# Fitting a nanobody to a STAS domain from Iodobacter

The target is a STAS domain-containing protein from Iodobacter, and the sequence here may be just one domain of it. The site spans a set of strands and the loops around them. The binder is a 120-residue nanobody with three binding loops, CDR1 to CDR3.

Target sequence: MSLLLEHHNGQTLARLQGELTIFNVAEAQDDLLNLLNHDEVIIDLSEVSELDSCGAQLLAILQAEAINTGKSIALFTLDPAMKHTFQNLGVMVCSKLPTEAHHDGS

Starting nanobody: QVQLQESGGGLVQAGGSLRLSCAASGSTFSFFRMGWYRQAPGKQRELLASISDSGSAYYADSVKDRFTISRDNAKNTVYLQINSLKPEDTAVYYCNSALLLAGPYVEEYWGQGTQVTVSS

Modelled complex:
């Protein structure tokens, strides 16, 4: 598992690559906890090859800790199955916001 | 407003190749990721490949050895090279892009799609 940090429009984008599973979640924990040093983070899961329930729970705990400290960690994935898994866990996943929306009923 | 335009689809015989293109317009925005999906009639839309703004690529296992995604930042264009095409690859192929917004929010944009039809 590798983690790359980039800045986009004043936000921190964390690109997670490889696996996040019971076999490596303990070793990944310190790197992921360091994301809490940033006020607003999006974790891009698009290059995650395997995510089990242990990995998903670690990300949920990280997001909850961000909230408890007045920060924000959101998850982004292109994989519909992974989106569904996080929704079932009550984990916040990045949502699409229309740039011209003014509450027109959509 | 960002718009995505796919091109390069068409009819091809089995075993053939196509190069799909997705041009982004309204490009004062920085896209952190662009991707390709397909949807066959009666099936769910599936992710095929994506590429980050730094060029790091991801592939679904089903296409990993036949498809190649690439990006030309000077042209704001993403390509999908699709090789060794099979009739089961027949679908509408969609380009997707992800733009970071203020706060921890992402806006996704979709093209209208380009038809790929593989004849046996």
């Amino acid at each position: 598992m590798s983690l790359l940090l980039e800045h986009h429009n004043g936000q921190t984008l964390a690109r997670l690559q490889g696996e996040l599973t019971i076999f490596n979640v303990a070793e990944a924990q310190d790197d992921l906890l360091n994301l809490l040093n940033h006020d607003e983070v999006i974790i891009d899961l698009s290059e995650v090859s395997e995510l089990d329930s242990c990995g998903a729970q670690l990300l949920a705990i990280l997001q909850a800790e961000a909230i408890n400290t007045g920060k924000s960690i959101a998850l982004f994935t292109l994989d519909p199955a992974m989106k569904h898994t996080f929704q079932n866990l009550g984990v916040m996943v990045c949502s699409k916001l229309p740039t011209e929306a003014h509450h027109d009923g959509s | 407003q960002v718009q995505l335009q796919e091109s390069g689809g068409g009819l091809v015989q089995a075993g053939g190749s196509l190069r799909l293109s997705c041009a982004a317009s309204g490009s004062t925005f920085s896209f952190f990721r662009m991707g390709w999906y397909r949807q066959a009639p009666g099936k769910q839309r599936e992710l095929l490949a994506s590429i980050s703004d730094s060029g790091s690529a991801y592939y679904a296992d089903s296409v990993k050895d036949r498809f190649t995604i690439s990006r030309d930042n000077a042209k704001n264009t993403v390509y999908l090279q699709i090789n060794s095409l099979k009739p089961e690859d027949t679908a509408v192929y969609y380009c997707n892009s992800a733009l970071l917004l203020a706060g921890p929010y992402v806006e996704e944009y979709w093209g209208q799609g380009t038809q790929v039809t593989v004849s046996s």

Every structure and binding outcome here comes from computation, and none has been measured. Residues are numbered sequentially along each chain, not by an antibody scheme. Swaps are always in the nanobody, and each variant builds on the current lead, initially the starting design.

## The loops around the target's H8 and R15

We begin with S52F+S54Y+L100Q. The nanobody's S52 and S54 graze the target's R15 and E6, while L100 rests on the target's H8 and hydrogen-bonds through its backbone to N9. Predicted binding is much weaker. No reliable pose emerges, so there are no new contacts to show which swap is responsible.

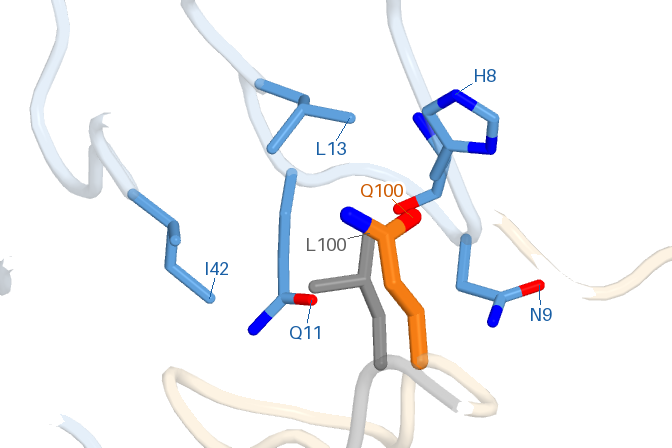
L100Q overlaid on the lead's pose near the target's H8 and N9, with the old side chain gray, the new one orange and target residues blue. Here and below, any dashes link polar atoms that lie close in one sampled model; some don't hold up in repeat predictions, and the text doesn't count them.

In F32W+S50K+Y58L, the outgoing F32 lies against the target's L13, D44 and F76, with a backbone hydrogen bond to R15. S50 skims the target's S46 and L78, and Y58 its S46 and E47. Computed binding drops sharply, and the placement becomes uncertain. Tryptophan may be too large for this spot, though either companion could be the cause.

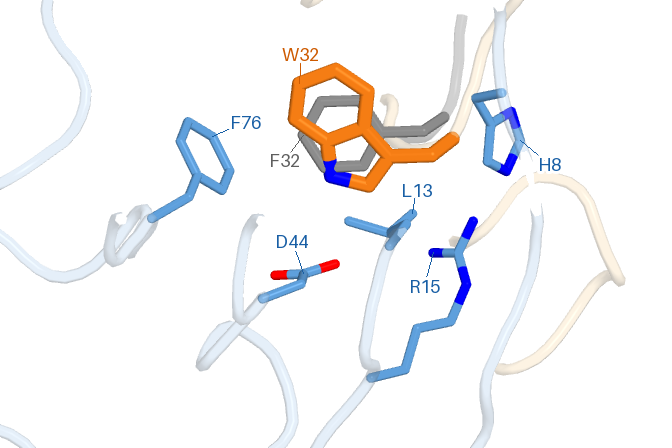
F32W overlaid on the lead's pose, facing the target's L13, D44 and F76.

## CDR3 and the target's Q11 and I42

Y58G+P104L+E107D changes that same tyrosine, along with P104, which sits on the target's S72, and E107, which leans on its L97. The variant comes out far behind in the prediction, without a dependable pose. Losing proline and adding glycine could loosen both loops.

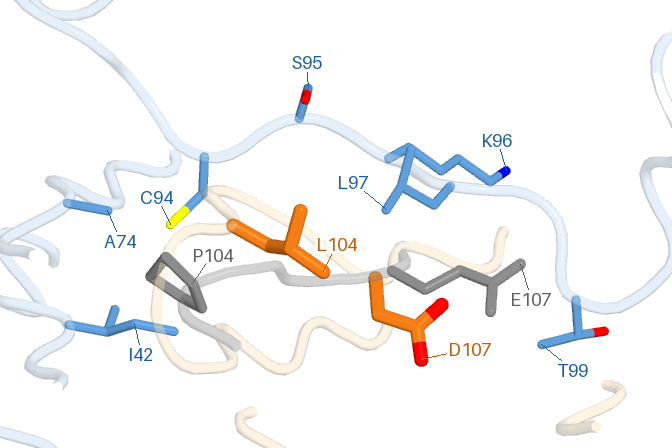
P104L and E107D overlaid on the lead's pose near the target's C94, S95, K96 and L97.

S52T+L101I+Y105F makes conservative changes. S52 is marginal, L101's backbone bonds to the target's Q11, and Y105 brushes Q11 and I42. Predicted binding falls a long way. The complex cannot be modelled with confidence, and the original contacts offer no clear explanation.

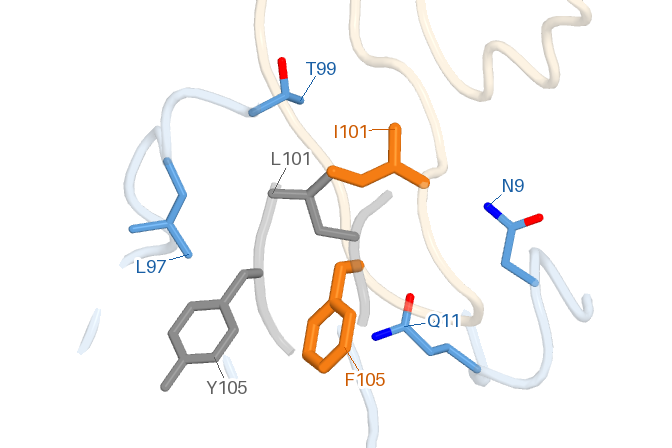
Y105F and L101I overlaid on the lead's pose near the target's Q11 and L97.

Y105G, on its own, removes the ring that brushes the target's Q11 and I42. Computed binding is about unchanged. The glycine makes a backbone hydrogen bond to Q11, so either the ring contributes little here or the new bond offsets its loss. The starting design remains the lead.

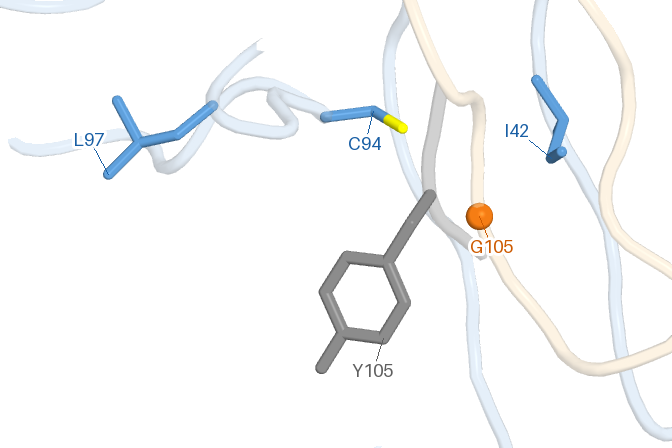
Y105G beside the target's I42, C94 and L97.

S52R+G103I+Y105W enlarges the lightly engaged S52 and Y105, as well as G103, whose backbone bonds to the target's Q11. Predicted binding is far weaker, with no trustworthy pose. Crowding is possible, as is repulsion between the new arginine and the target's R15.

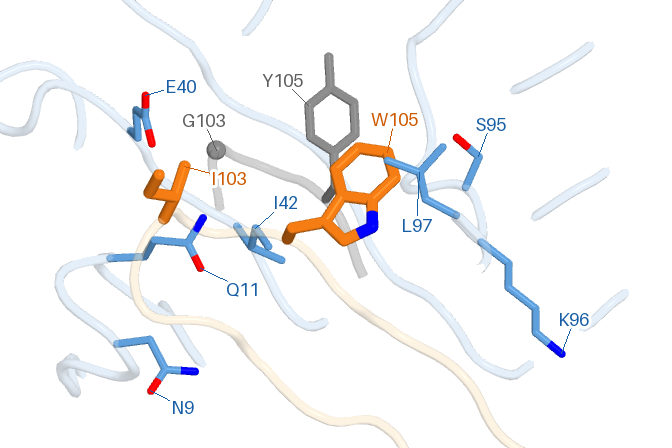
Y105W and G103I overlaid on the lead's pose near the target's Q11, E40 and I42.

Next is S52T+D53E+V106I. Beside S52, the nanobody's D53 forms a salt bridge with the target's R15 and lies near the like-charged E6. V106 nestles against the target's I42, F76 and C94. Computed binding goes down steeply, and the pose is unresolved. Each swap adds only one carbon, which may suggest a tight fit somewhere among them.

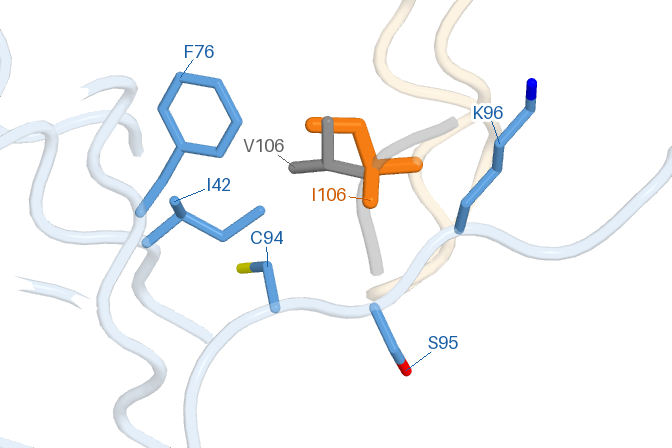
V106I overlaid on the lead's pose among the target's I42, F76 and C94.

## The strand face and the target's D44 to E47 stretch

F32Y+S52G+E107R adds a hydroxyl to the ring lying on the target's L13, D44 and F76, strips S52's side chain, and reverses the charge resting on the target's L97. It lands well behind in the prediction, with no convincing placement. A buried hydroxyl or a positive charge near the target's K96 could each be costly.

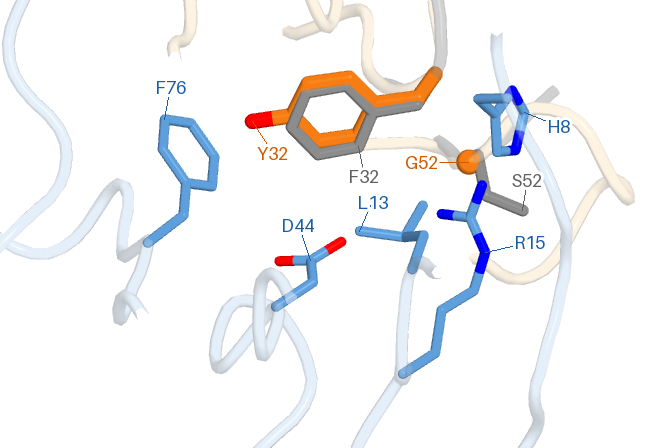
F32Y and S52G overlaid on the lead's pose near the target's L13, R15 and F76.

In R33S+S56D+Y58P, the outgoing R33 sits near the target's like-charged R15, forms salt bridges with D44 and E47, hydrogen-bonds to S46 and touches L78. S56 also bonds to the target's E47, which Y58 skims. Predicted binding is much weaker, and no firm pose is found. Removing a positive charge and adding a negative one plausibly suits this acidic patch poorly.

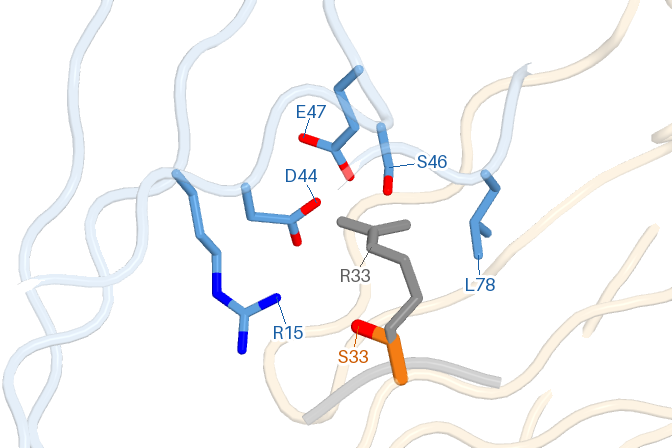
R33S overlaid on the lead's pose near the target's D44, S46 and E47.

S30D+Y58R+L100F alters S30, which has no steady partner, the peripheral Y58, and the leucine on the target's H8. Computed binding falls heavily. With the pose in doubt, the cause stays open.

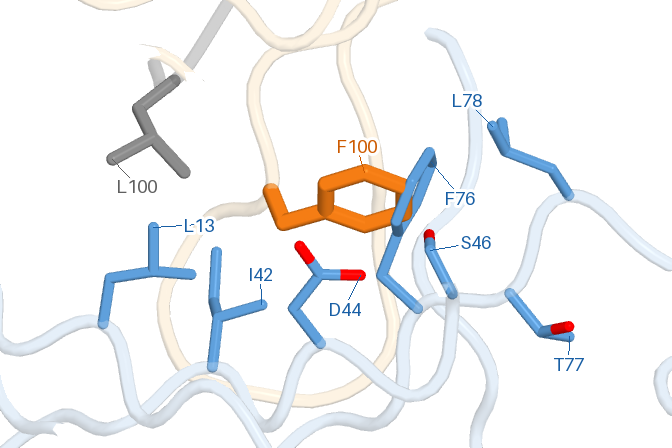
L100F overlaid on the lead's pose, with the target's L13, I42 and F76.

S30T+A57G+Y58P involves only loosely engaged positions: S30 is free, and A57 and Y58 just reach the target's E47 area. The variant finishes far behind in the prediction and lacks a credible pose. Glycine followed by proline may reshape CDR2, since little direct contact is at stake.

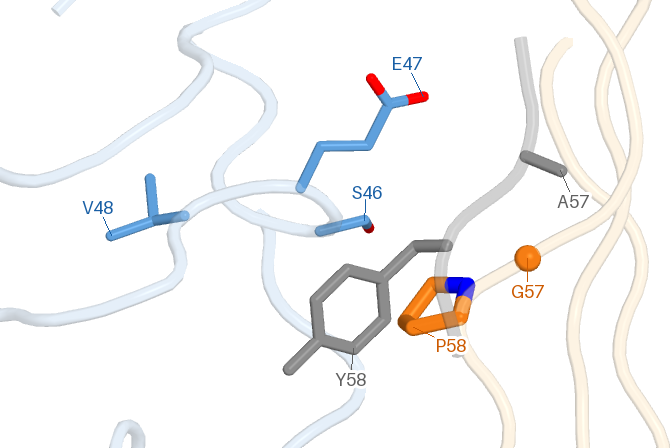
Y58P and A57G beside the target's S46, E47 and V48.

S50P+D53R+L100F replaces the serine near the target's S46 and L78, the aspartate paired with its R15, and the leucine on its H8. Predicted binding drops greatly, leaving the placement unsettled. Turning a salt bridge into a meeting of two arginines is one plausible cause.

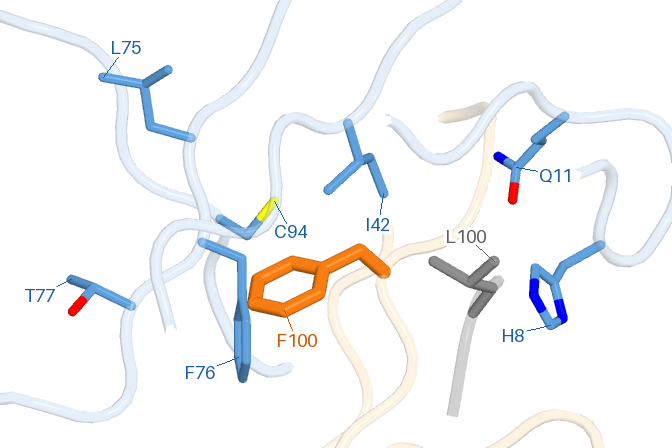
L100F overlaid on the lead's pose, with the target's H8, Q11 and I42.

In S56R+Y58K+E108Y, S56 and Y58 border the target's E47, while E108 lies on its F76 and pairs with its K83. Computed binding is much lower, with no reliable pose. Losing that salt bridge could matter, and positive charges near E47 evidently do not rescue this combination.

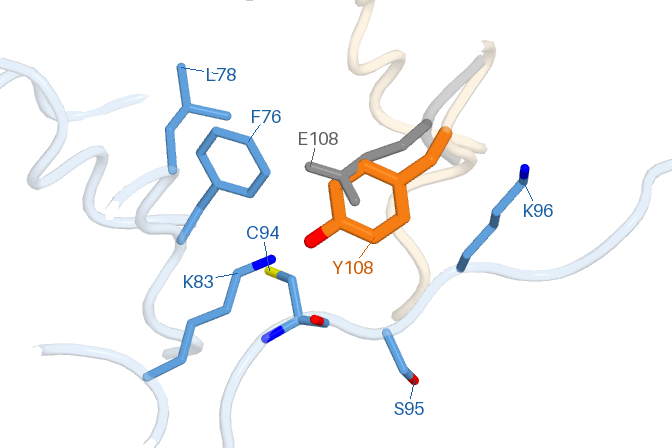
E108Y overlaid on the lead's pose near the target's F76, L78 and K83.

## The CDR3 tip and the target's first strands

S54R+A102E+G103F changes S54 and A102, which graze the target's E6 and Q11 respectively, and G103, whose backbone bonds to Q11. Predicted binding is stronger, and this becomes the current lead.

R54 forms a salt bridge with the target's E6, while E102 stays marginal. F103 spreads across the target's E40, V41, I42, S72, I73, A74 and M92. The nanobody's P104 gains a backbone bond to the target's S95, L100 meets Q11 and Y105 meets K96, though F32 lets go of R15 and D44. Covering a largely nonpolar patch with a ring is an appealing explanation, but the swaps cannot be separated.

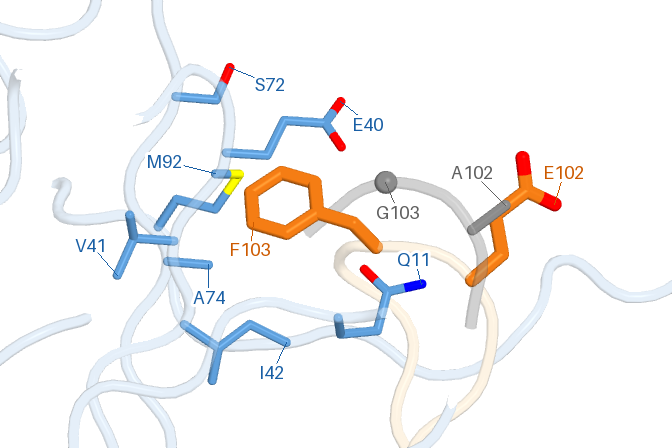
G103F and A102E with the target's Q11, I42, A74 and M92.

On this new lead, R33S+L100N+P104L removes the arginine paired with the target's D44 and E47, the leucine against its H8, Q11 and I42, and the proline bonded to its S95 backbone. Computed binding goes down sharply, and the pose is no longer dependable. Disturbing several anchors at once probably explains it.

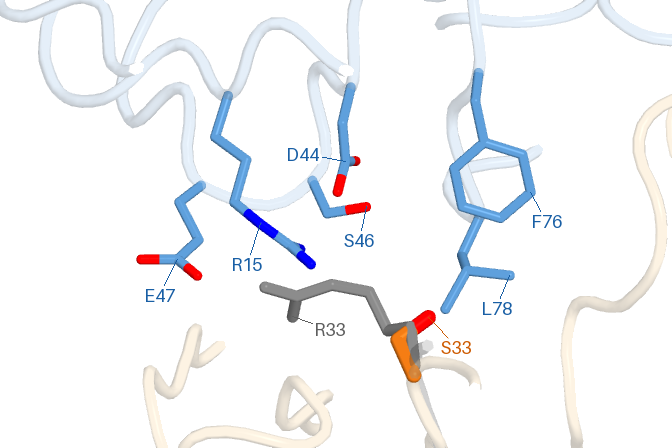
R33S overlaid on the lead's pose near the target's D44, E47 and L78.

S30N changes a serine that now makes a backbone hydrogen bond with the target's H8. It comes out ahead in the prediction and becomes the current lead. The asparagine lies against H8, so its extra reach may improve the fit. As a lone swap, it can take the credit.

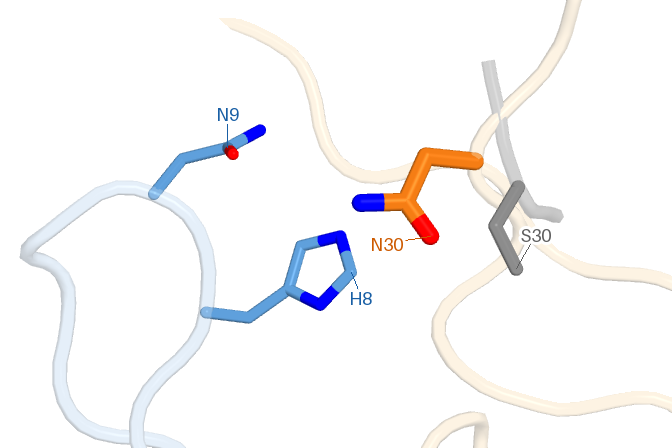
S30N next to the target's H8 and N9.

R54S+L101R+F103G follows. R54 now bonds to the backbone of the target's H7, L101 bonds to Q11 and touches L97, and F103 covers the patch around I42 and M92. Predicted binding is far weaker.

The pose shifts, and none of the replacements holds a steady contact. The nanobody's P104 trades its bond with the target's S95 for contact with Q11 and I42, R33 loses its bridge to D44, and F32 leaves H8. This fits an anchoring role for F103, although the other swaps may contribute.

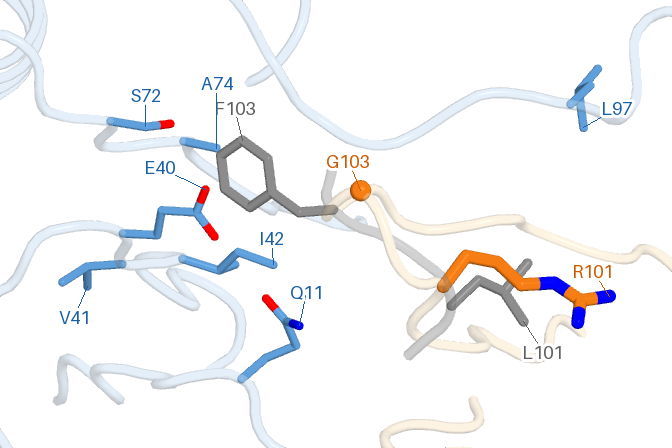
F103G and L101R with the target's Q11, I42 and L97.

## The target's H8, E47 and F76

F32V+S50V+E102Q shrinks the ring on the target's H8, L13 and F76, removes S50's present hydrogen bond to E47, and neutralizes the glutamate grazing Q11. Computed binding falls a long way, with no settled pose. Lost surface contact and a lost hydrogen bond are both candidates.

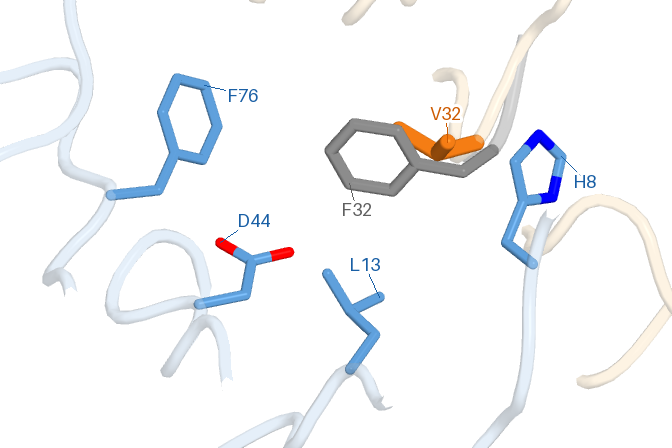
F32V overlaid on the lead's pose, facing the target's H8, L13 and F76.

S50H+R54F+A98L replaces the serine bonded to the target's E47, the arginine bonded to its H7 backbone, and the alanine on its F76. Predicted binding is stronger, making this the current lead.

H50 keeps the bond to the target's E47 and also presses against it, F54 settles on H8, and L98 lies on F76. The nanobody's Y105 reaches the target's P98, while F32 leaves F76. Larger side chains probably fill the interface better, though their shares are unknown. Arginine at 54 is evidently dispensable in this combination.

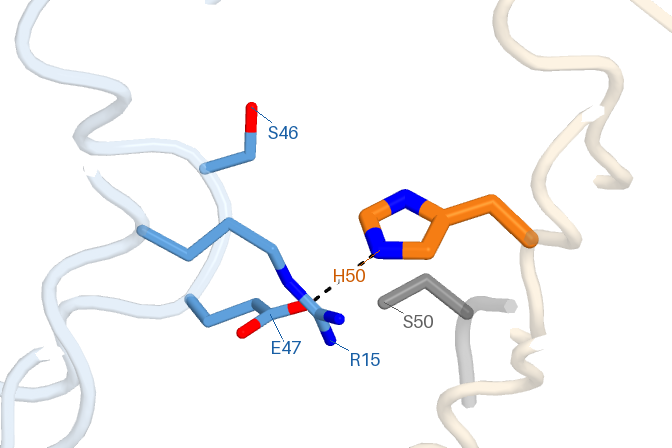
S50H with the target's R15, S46 and E47.

## What this target wants

The best design carries S30N+S50H+S54F+A98L+A102E+G103F. Its predicted binding is far stronger than the start's, and its interface is modelled with confidence.

Final nanobody: QVQLQESGGGLVQAGGSLRLSCAASGSTFNFFRMGWYRQAPGKQRELLAHISDFGSAYYADSVKDRFTISRDNAKNTVYLQINSLKPEDTAVYYCNSLLLLEFPYVEEYWGQGTQVTVSS

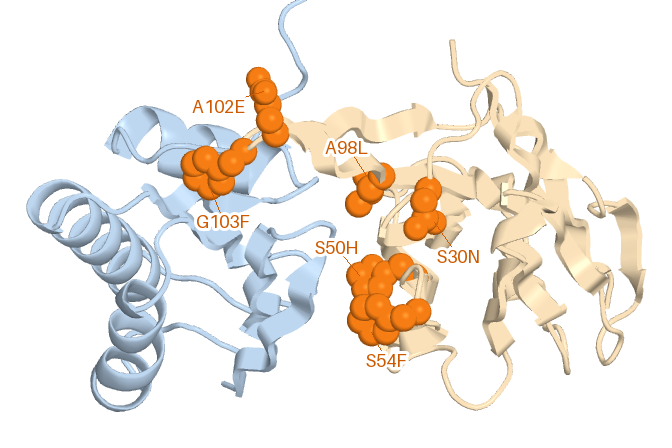
The final complex, with the target pale blue, the nanobody pale orange and side chains that differ from the start as orange spheres.

The predictions favor a CDR3 that combines nonpolar contact with backbone bonding. That means phenylalanine at 103 over the target's I42, A74 and M92, and L98 and V106 on its F76. The backbones of L101 and F103 bond to the target's Q11, and those of P104 and V106 to its S95.

Around the target's H8, they favor the nanobody's F32, F54 and L100. Asparagine at 30 helps in isolation, though it shows no steady contact in the final model. The acidic stretch suits polar partners, with R33 pairing with the target's D44 and H50 bonding to its E47.

They disfavor combinations that remove R33, resize F32, replace L100 or P104, or return F103 to glycine. Every variant altering S52 or Y58 also fares much worse in the prediction, so a light contact is no guarantee that a position is free to change. All of these cautions come from grouped swaps, and none establishes the effect of a single residue.